# Fitting a nanobody to an abasic site processing protein

A tryptophan stands on a helix of the target, an abasic site processing protein, with a glutamate about one turn away. The site continues across neighbouring loops and strands, and the binder is a 112-residue nanobody.

Target sequence: MCASYGLDPRFTDAELLAAADDAVLEGLRVWAEENAGETVRPTGKNLRNLNPIVVQPETAPTLEPAWWGFLVNGEPAKFPSINTRSERLQDRPGGAKTRAIVPATSWYEMQKPSRQWNEFIVDDGALFGMAAVTQRGRTTDGAWFTCYSIVMRPAPAHLVELHDRMPLLIPPSLSRDWLTAPATREIIDEAVIASDEMAARVQARPRP

Starting nanobody: EVQLVESGGGLVQAGGSLRLSCVASGILPDNAELAWYRQPPGNERDWVATIKGKAILYADSVKGRFTVSRDNAKNTLYLQMNSLEPEDTATYYCWDVNNDIWGQGTLVTVSS

Predicted complex (target, then binder):
């Protein structure tokens, strides 16, 4: 289960986060700087953080603050719905009716049984995009927020020994369709296939 | 306990301008996550803009027309609203995201 990721403001290579114009990229960098290099964590009852995600409600991609994790009874949940299995979306594409791309420079997973935390990066720390599905959540006090869940796929052979799941990485060539195409099994299948080239570029290292 | 109080709402004709203020009763960190939301009559409360230090994000519907700013010395969050449209009619709320504290709201009515 991916429960934390990094957004390091010092990224120099942003070509992997396609469809982002200079304004979106500058917004991400300033946001990451104001986050003081802290790891992005799920939104919870005791931590009501908003995280920037890329959406395309109209003709151009834009940044929107969103809650990581779907609501349960109008409240952030501790564990469920921060990740969504790609296989479930393949079976039920309606779960991907609305989608986003989560910008990141790293994610973290604990290897078992050693309990070693590992940091996963692409191209020595490039800015990349993780697939997400979204919902509008309504809190018990009547506010509406965009909530997101990171799509997870089976890890490829070179990473599976570290962890058996990984974020579904969206390459530049699929970014527009991931954000805008109708929710069908076809778009999910294409995303899983296209993510293989991104997964081949993933590097892992121990996290201190 | 921090409290937030919005002000500056009122009746304005389409094309007009208003400046909303949100005053906090306590000291907020310079990089606190603060937001403006609005609730149109009969509708849900929707996102308008968020500020975290120097980072500012806007909803597409208000980009280029609304500007968020913050005066840390006065513990005040501002929303400058220009080129107002009837669709901007709503109760506007400020929100301290990190502490989950909402203000009481201030009503903006834009007439055609």
């Amino acid at each position: 289960m991916c429960a934390s990721y990094g957004l390091d403001p010092r990224f120099t290579d942003a070509e992997l986060l396609a469809a982002a114009d200079d304004a979106v990229l500058e917004g991400l960098r300033v946001w990451a700087e104001e986050n003081a290099g802290e790891t992005v964590r799920p939104t919870g009852k005791n931590l009501r953080n908003l995280n920037p995600i890329v959406v395309q409600p109209e003709t151009a991609p834009t940044l929107e603050p969103a809650w990581w994790g779907f609501l349960v009874n109008g409240e952030p949940a501790k564990f469920p719905s921060i990740n969504t299995r790609s296989e479930r979306l393949q079976d039920r594409p309606g779960g991907a009716k609305t989608r986003a791309i989560v910008p990141a420079t790293s994610w973290y997973e604990m290897q078992k049984p050693s309990r070693q935390w590992n940091e996963f990066i692409v191209d020595d720390g490039a800015l990349f995009g993780m697939a997400a599905v979204t919902q509008r959540g309504r809190t018990t006090d009547g506010a509406w927020f965009t909530c997101y869940s990171i799509v997870m796929r089976p890890a490829p052979a070179h990473l599976v020994e570290l962890h058996d799941r990984m974020p579904l990485l969206i390459p530049p060539s699929l970014s527009r369709d991931w954000l805008t195409a109708p929710a069908t099994r076809e778009i999910i299948d294409e995303a899983v296939i296209a993510s293989d080239e991104m997964a081949a570029r993933v590097q892992a290292r121990p996290r201190p | 306990e921090v409290q937030l109080v919005e002000s500056g709402g009122g009746l304005v004709q389409a094309g007009g301008s208003l400046r909303l203020s949100c005053v906090a009763s306590g000291i907020l960190p310079d990089n606190a996550e603060l937001a403006w939301y609005r609730q149109p009559p009969g509708n849900e409360r929707d996102w308008v803009a968020t500020i975290k230090g120097k980072a500012i994000l806007y909803a597409d519907s208000v980009k280029g027309r609304f500007t968020v700013s913050r005066d840390n010395a006065k513990n005040t969050l501002y929303l400058q609203m220009n080129s107002l449209e009837p669709e901007d009619t709503a109760t506007y709320y400020c929100w301290d995201v990190n502490n989950d504290i909402w203000g009481q709201g201030t009503l903006v009515t834009v007439s055609s």

All structures and binding effects here are computational predictions, with no experimental measurements behind them. Residues are numbered sequentially along each chain, without an antibody numbering scheme. Each candidate carries substitutions in the nanobody and is compared with the parent, the best design up to that point.

## CDR2 and the target helix

Claim: the A55->F candidate and the parent are predicted to bind about equally. True or false?

Result: True, and the parent stays. In CDR2, alanine rests against the target's V30 and W31, while phenylalanine reaches G27 and W31. The binder's T50 and K52 lose their hold on W31, though new contacts form elsewhere. The gains and losses plausibly cancel.

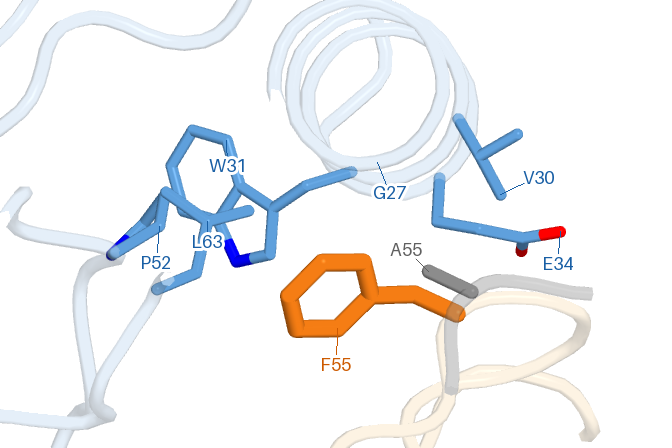
A55->F near target G27, V30 and W31, with the old side chain gray, the new one orange and target residues blue. Each close-up shows one of several predicted models, with close polar atoms joined by dashes; the discussion ignores those that don't recur across predictions.

Is predicted binding better after G53->Y, or not?

Result: Not. It is far worse. This CDR2 glycine only grazes the target's E34, and with tyrosine the complex has no reliable predicted arrangement. The ring may not fit, or the loop may need a backbone shape that glycine adopts most easily.

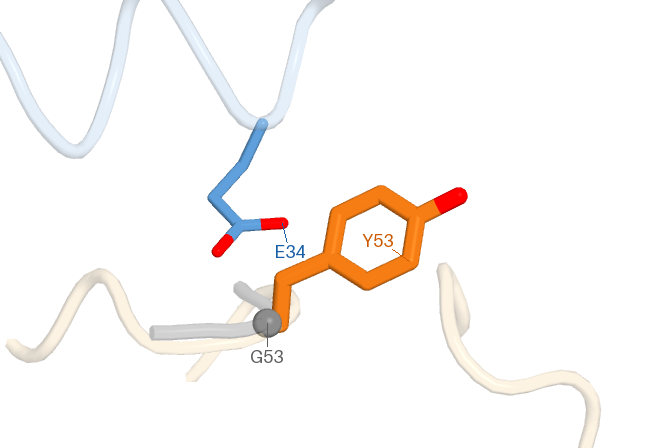
G53->Y beside target E34.

What is the expected affinity change for G53->M?

Result: A large decrease. Methionine is slimmer and more flexible than tyrosine, yet it too leaves the binder's placement uncertain. The difficulty beside the target's E34 therefore seems to extend beyond rigid rings, and the glycine stays.

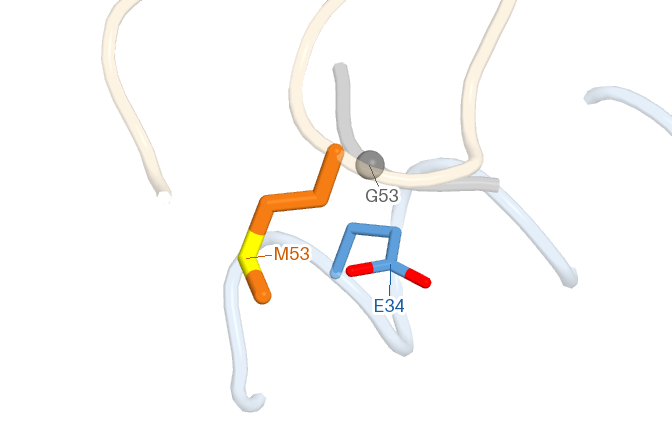
G53->M beside target E34.

## The CDR loops along the target's loops and helix

Claim: D100->Y leaves predicted binding about equal to the parent's. True or false?

Result: False; it is worse. The CDR3 aspartate forms a salt bridge with the target's R48, although it also lies near the like charge of D141. Tyrosine keeps contact with R48, reaches W67 and hydrogen-bonds to T139. The salt bridge disappears, however, as does the contact between binder W95 and target W67. Here the new contacts apparently fail to cover those losses.

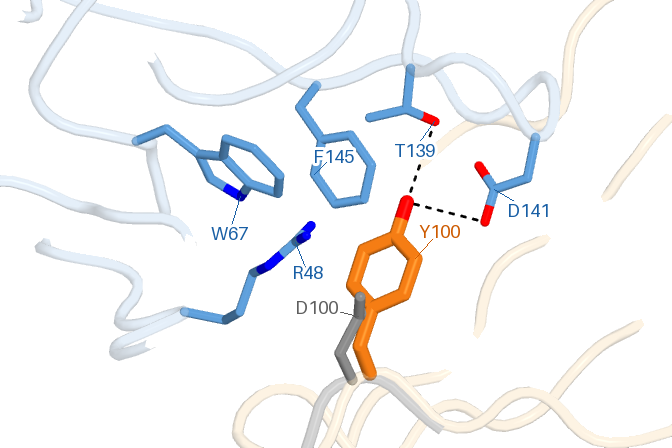
D100->Y among target R48, W67, T139 and D141.

Does E33->Q improve predicted binding, or not?

Result: It does, and this candidate becomes the parent. The CDR1 glutamate lies against the target's W31 and hydrogen-bonds to the backbone of its L50. Glutamine preserves both interactions and also nestles against L50. Elsewhere, binder W102 gains contact with target D141, while binder W95 loses target W67. A neutral amide is probably easier than a charge to bury among these hydrophobic side chains.

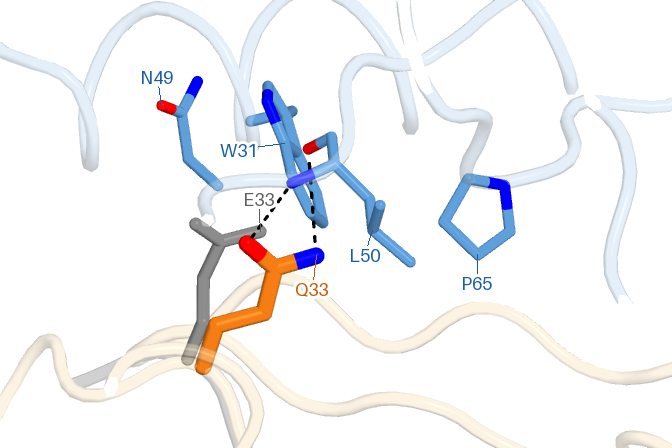
E33->Q near target W31 and L50.

What affinity change is expected for K54->S?

Result: A decrease, so lysine stays. This CDR2 residue lies against the target's E34 and hydrogen-bonds to it through its own backbone. Serine retains that bond and adds another to E34, but gives up the packing. Lysine's long chain and positive charge may suit the acidic neighbour better than a short hydroxyl does.

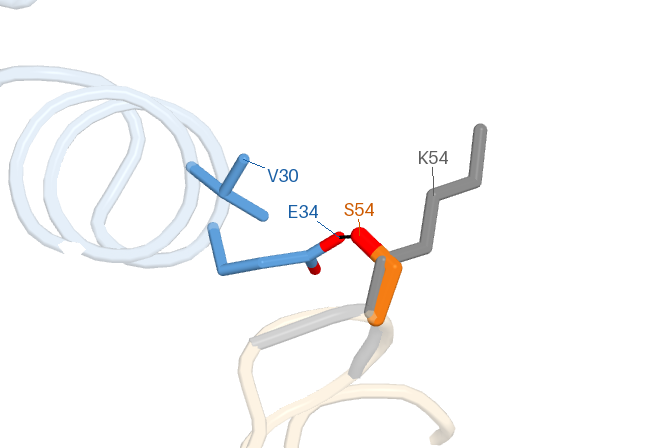
K54->S near target V30 and E34.

Claim: the N98->M candidate matches the parent in predicted binding. True or false?

Result: False; it is predicted to bind worse. In this parent, the CDR3 asparagine just brushes the target's R48 and N49. Methionine settles against N49, an added contact that does not explain the decline. A long hydrophobic side chain may be a poor match for this polar stretch of loop.

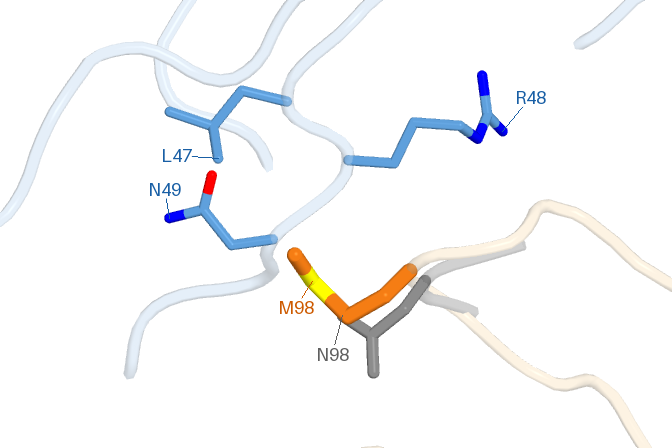
N98->M beside target R48 and N49.

Is binding predicted to be better after N31->D, or not?

Result: Not. It is worse. The binder's N31, in CDR1, makes only glancing contact with the target's E34, and aspartate keeps no steady contact at all. New hydrogen bonds from binder Y37 and N98 to the target backbone do not rescue the candidate. Repulsion between the added negative charge and E34 is a reasonable explanation.

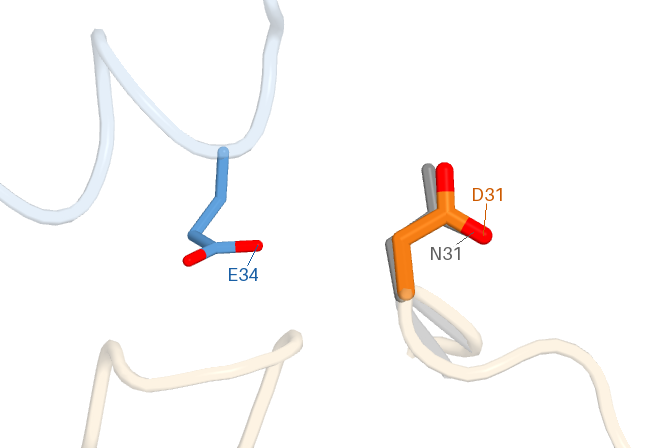
N31->D near target E34.

## CDR2 and its neighbours on the binding face

What is the expected affinity change for G53->A?

Result: A decrease, though milder than with tyrosine or methionine. Alanine presses against the target's E34 where glycine scarcely reaches it, and binder W102 loses contact with target D141. Since even a methyl group carries a cost, tight space or a need for glycine's backbone freedom remains the likely reason.

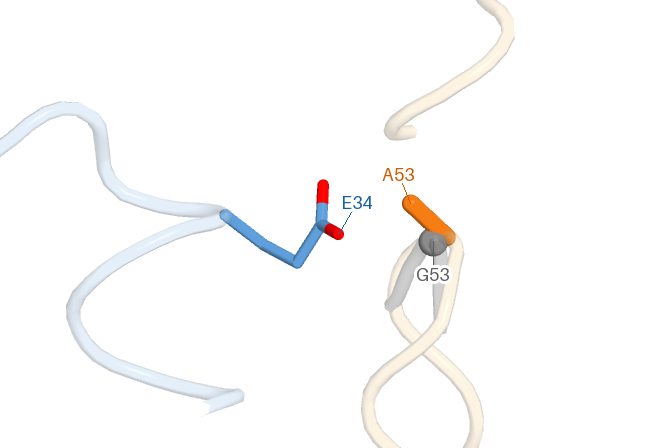
G53->A beside target E34.

Claim: the T50->V candidate and the parent have about the same predicted affinity. True or false?

Result: False; the candidate is predicted to bind better and becomes the parent. Threonine at this CDR2 position touches the target's W31 and P65, whereas valine touches its L50 and P65. Replacing a hydroxyl with a methyl preserves the branched shape and probably suits these nonpolar neighbours.

The framework contacts change too. Binder Y37 gains contact with target F145 and a hydrogen bond to the backbone of W144, and binder R45 pairs backbones with target G142. Binder W102 loses its contact with target D141.

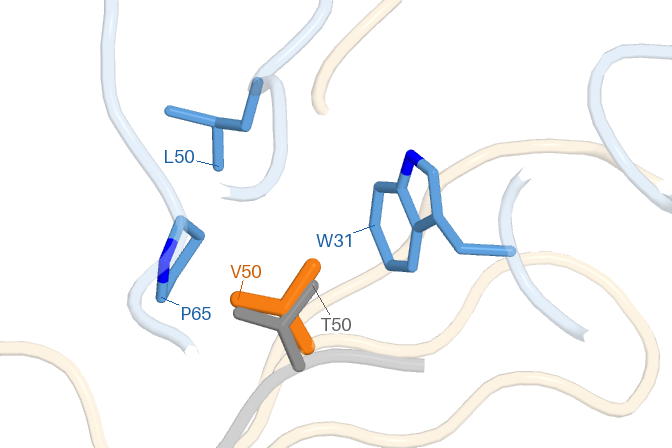
T50->V among target W31, L50 and P65.

Is predicted binding better after A55->F/W95->F, or not?

Result: Better, yes, and both substitutions are carried forward. In CDR2, F55 keeps alanine's contacts with the target's V30 and W31 and extends to G27. In CDR3, F95 meets the target's F145, as the larger tryptophan does. Binder L57 gains contact with target E64, while binder K52 leaves target W31 and binder Y37 loses its bond to the W144 backbone.

A55->F alone makes little difference on the starting design, but the parent has since changed, and W95->F is never tried alone. The gain cannot be assigned to either substitution.

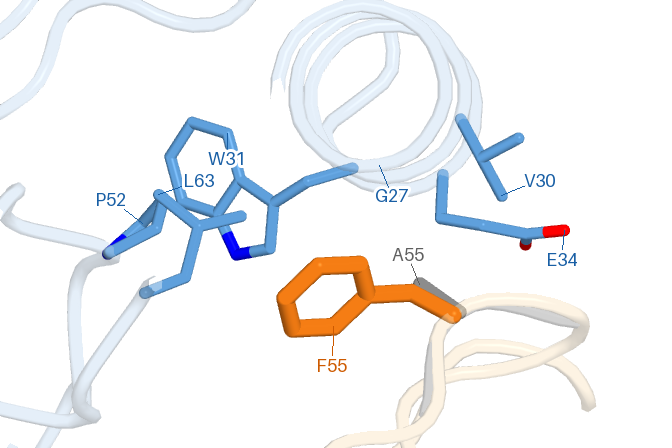
A55->F, one substitution of the pair, near target G27, V30 and W31.

What affinity change is expected for L57->I?

Result: None to speak of, so leucine stays. Both side chains lie along the target strand at L63, E64 and P65. This CDR2 position seems to accept a hydrophobic residue of this size with either branching pattern.

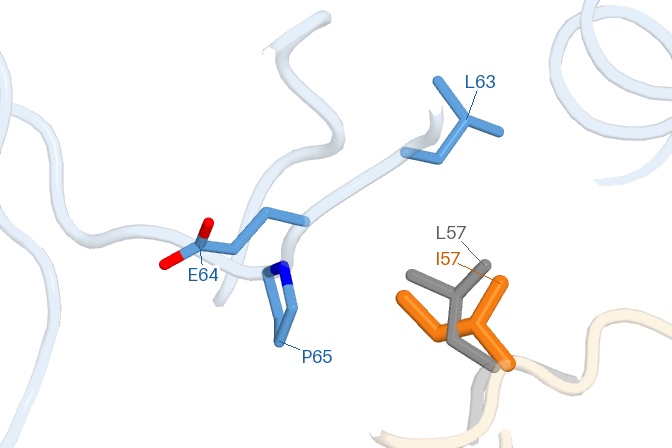
L57->I along target L63, E64 and P65.

## Around the target's R48 loop and L63 strand

Claim: N98->G leaves predicted binding about where it is. True or false?

Result: True, and the parent is kept. In this parent, the CDR3 asparagine hydrogen-bonds to the target's N49 and to the backbone of R48. Glycine gives up these bonds and hardly reaches R48. They may be worth little because water can satisfy the same groups. Taken with the methionine result, this suggests that removing the side chain is easier than adding hydrophobic bulk.

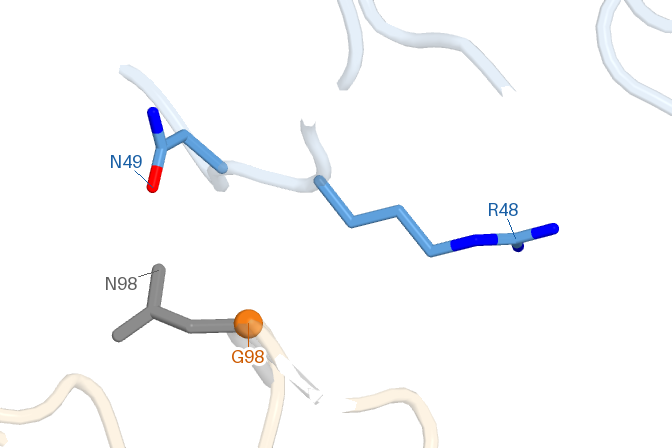
N98->G beside target R48 and N49.

Is predicted binding better after Q33->I, or not?

Result: Not better; essentially unchanged, so glutamine remains. Isoleucine loses the hydrogen bond to the backbone of target L50 but fits against both N49 and L50. Packing may compensate for the bond. Isoleucine matches glutamine, which outperforms glutamate, supporting the inference that this CDR1 position prefers an uncharged residue.

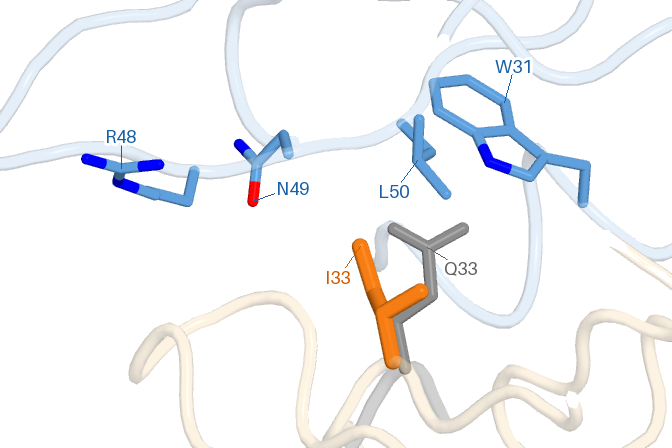
Q33->I near target N49 and L50.

What is the expected affinity change for D100->F?

Result: Essentially none, and aspartate is retained. Phenylalanine trades the salt bridge with target R48 for broad contact with R48, W67, T139 and D141. Packing can apparently stand in for the charge pair here. Tyrosine fares worse in its own comparison, but the parents differ, including at nearby binder position 95, so its hydroxyl cannot be singled out as the cause.

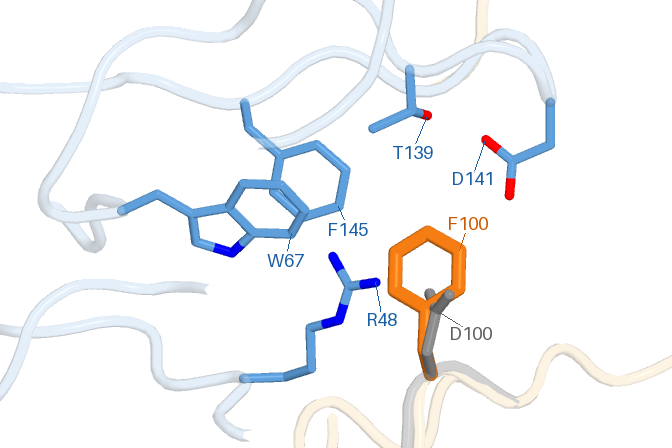
D100->F among target R48, W67, T139 and D141.

Claim: the G53->E/L57->Q candidate and the parent are predicted to bind about equally. True or false?

Result: False; the candidate is far worse and is set aside. Glutamate at binder position 53 presses a negative charge against the target's E34. Glutamine at 57 keeps contact with target L63 but loses E64 and P65, and binder E44 loses a hydrogen bond to target W144. The other position 53 results make glutamate a suspect, but either CDR2 substitution could contribute.

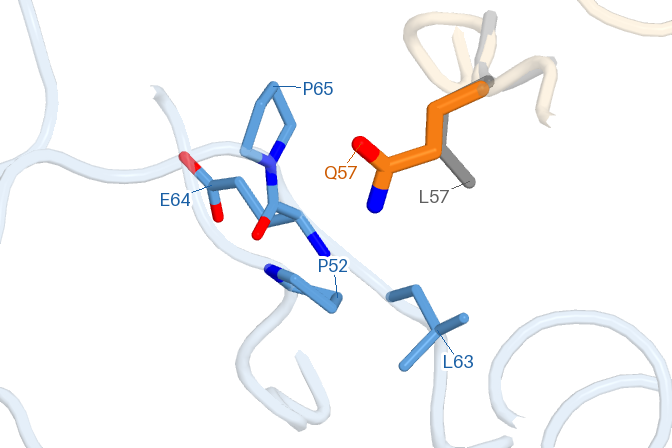
L57->Q, one substitution of the pair, along target L63, E64 and P65.

## The interface as a whole

The best design carries E33->Q/T50->V/A55->F/W95->F. Its predicted binding is far better than the starting nanobody's, and its interface is modelled with confidence.

Final nanobody: EVQLVESGGGLVQAGGSLRLSCVASGILPDNAQLAWYRQPPGNERDWVAVIKGKFILYADSVKGRFTVSRDNAKNTLYLQMNSLEPEDTATYYCFDVNNDIWGQGTLVTVSS

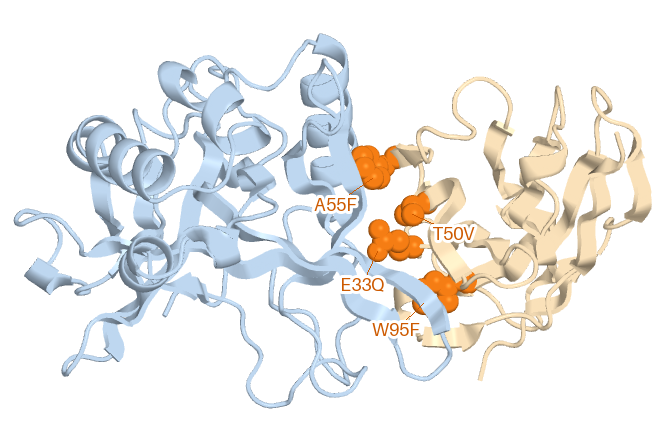
The whole final complex, with the target pale blue, the binder pale orange and side chains that differ from the start as orange spheres.

Against the target's W31, L50 and P65, the predictions favor uncharged, largely hydrophobic binder residues: glutamine or isoleucine at 33, valine at 50, and leucine or isoleucine at 57. Phenylalanines at 55 and 95 are favored as a pair, the first covering the target helix and the second meeting F145.

The binder's framework carries another part of the modelled interface, although no candidate varies it. E44 and D46 form salt bridges with target R138 and R136, and R45 pairs backbones with G142 and W144. Binder Y37, W47 and W102 rest against target F145, P65 and A143, respectively.

By the target's R48 loop, binder V97 contacts L50, position 98 accepts asparagine or glycine, and position 100 accepts aspartate or phenylalanine. Methionine at 98 and tyrosine at 100 are disfavored in the parents where they are tried. Beside the target's E34, the predictions favor keeping the binder's lysine at 54, avoiding a negative charge at 31 and, most clearly, leaving position 53 as glycine.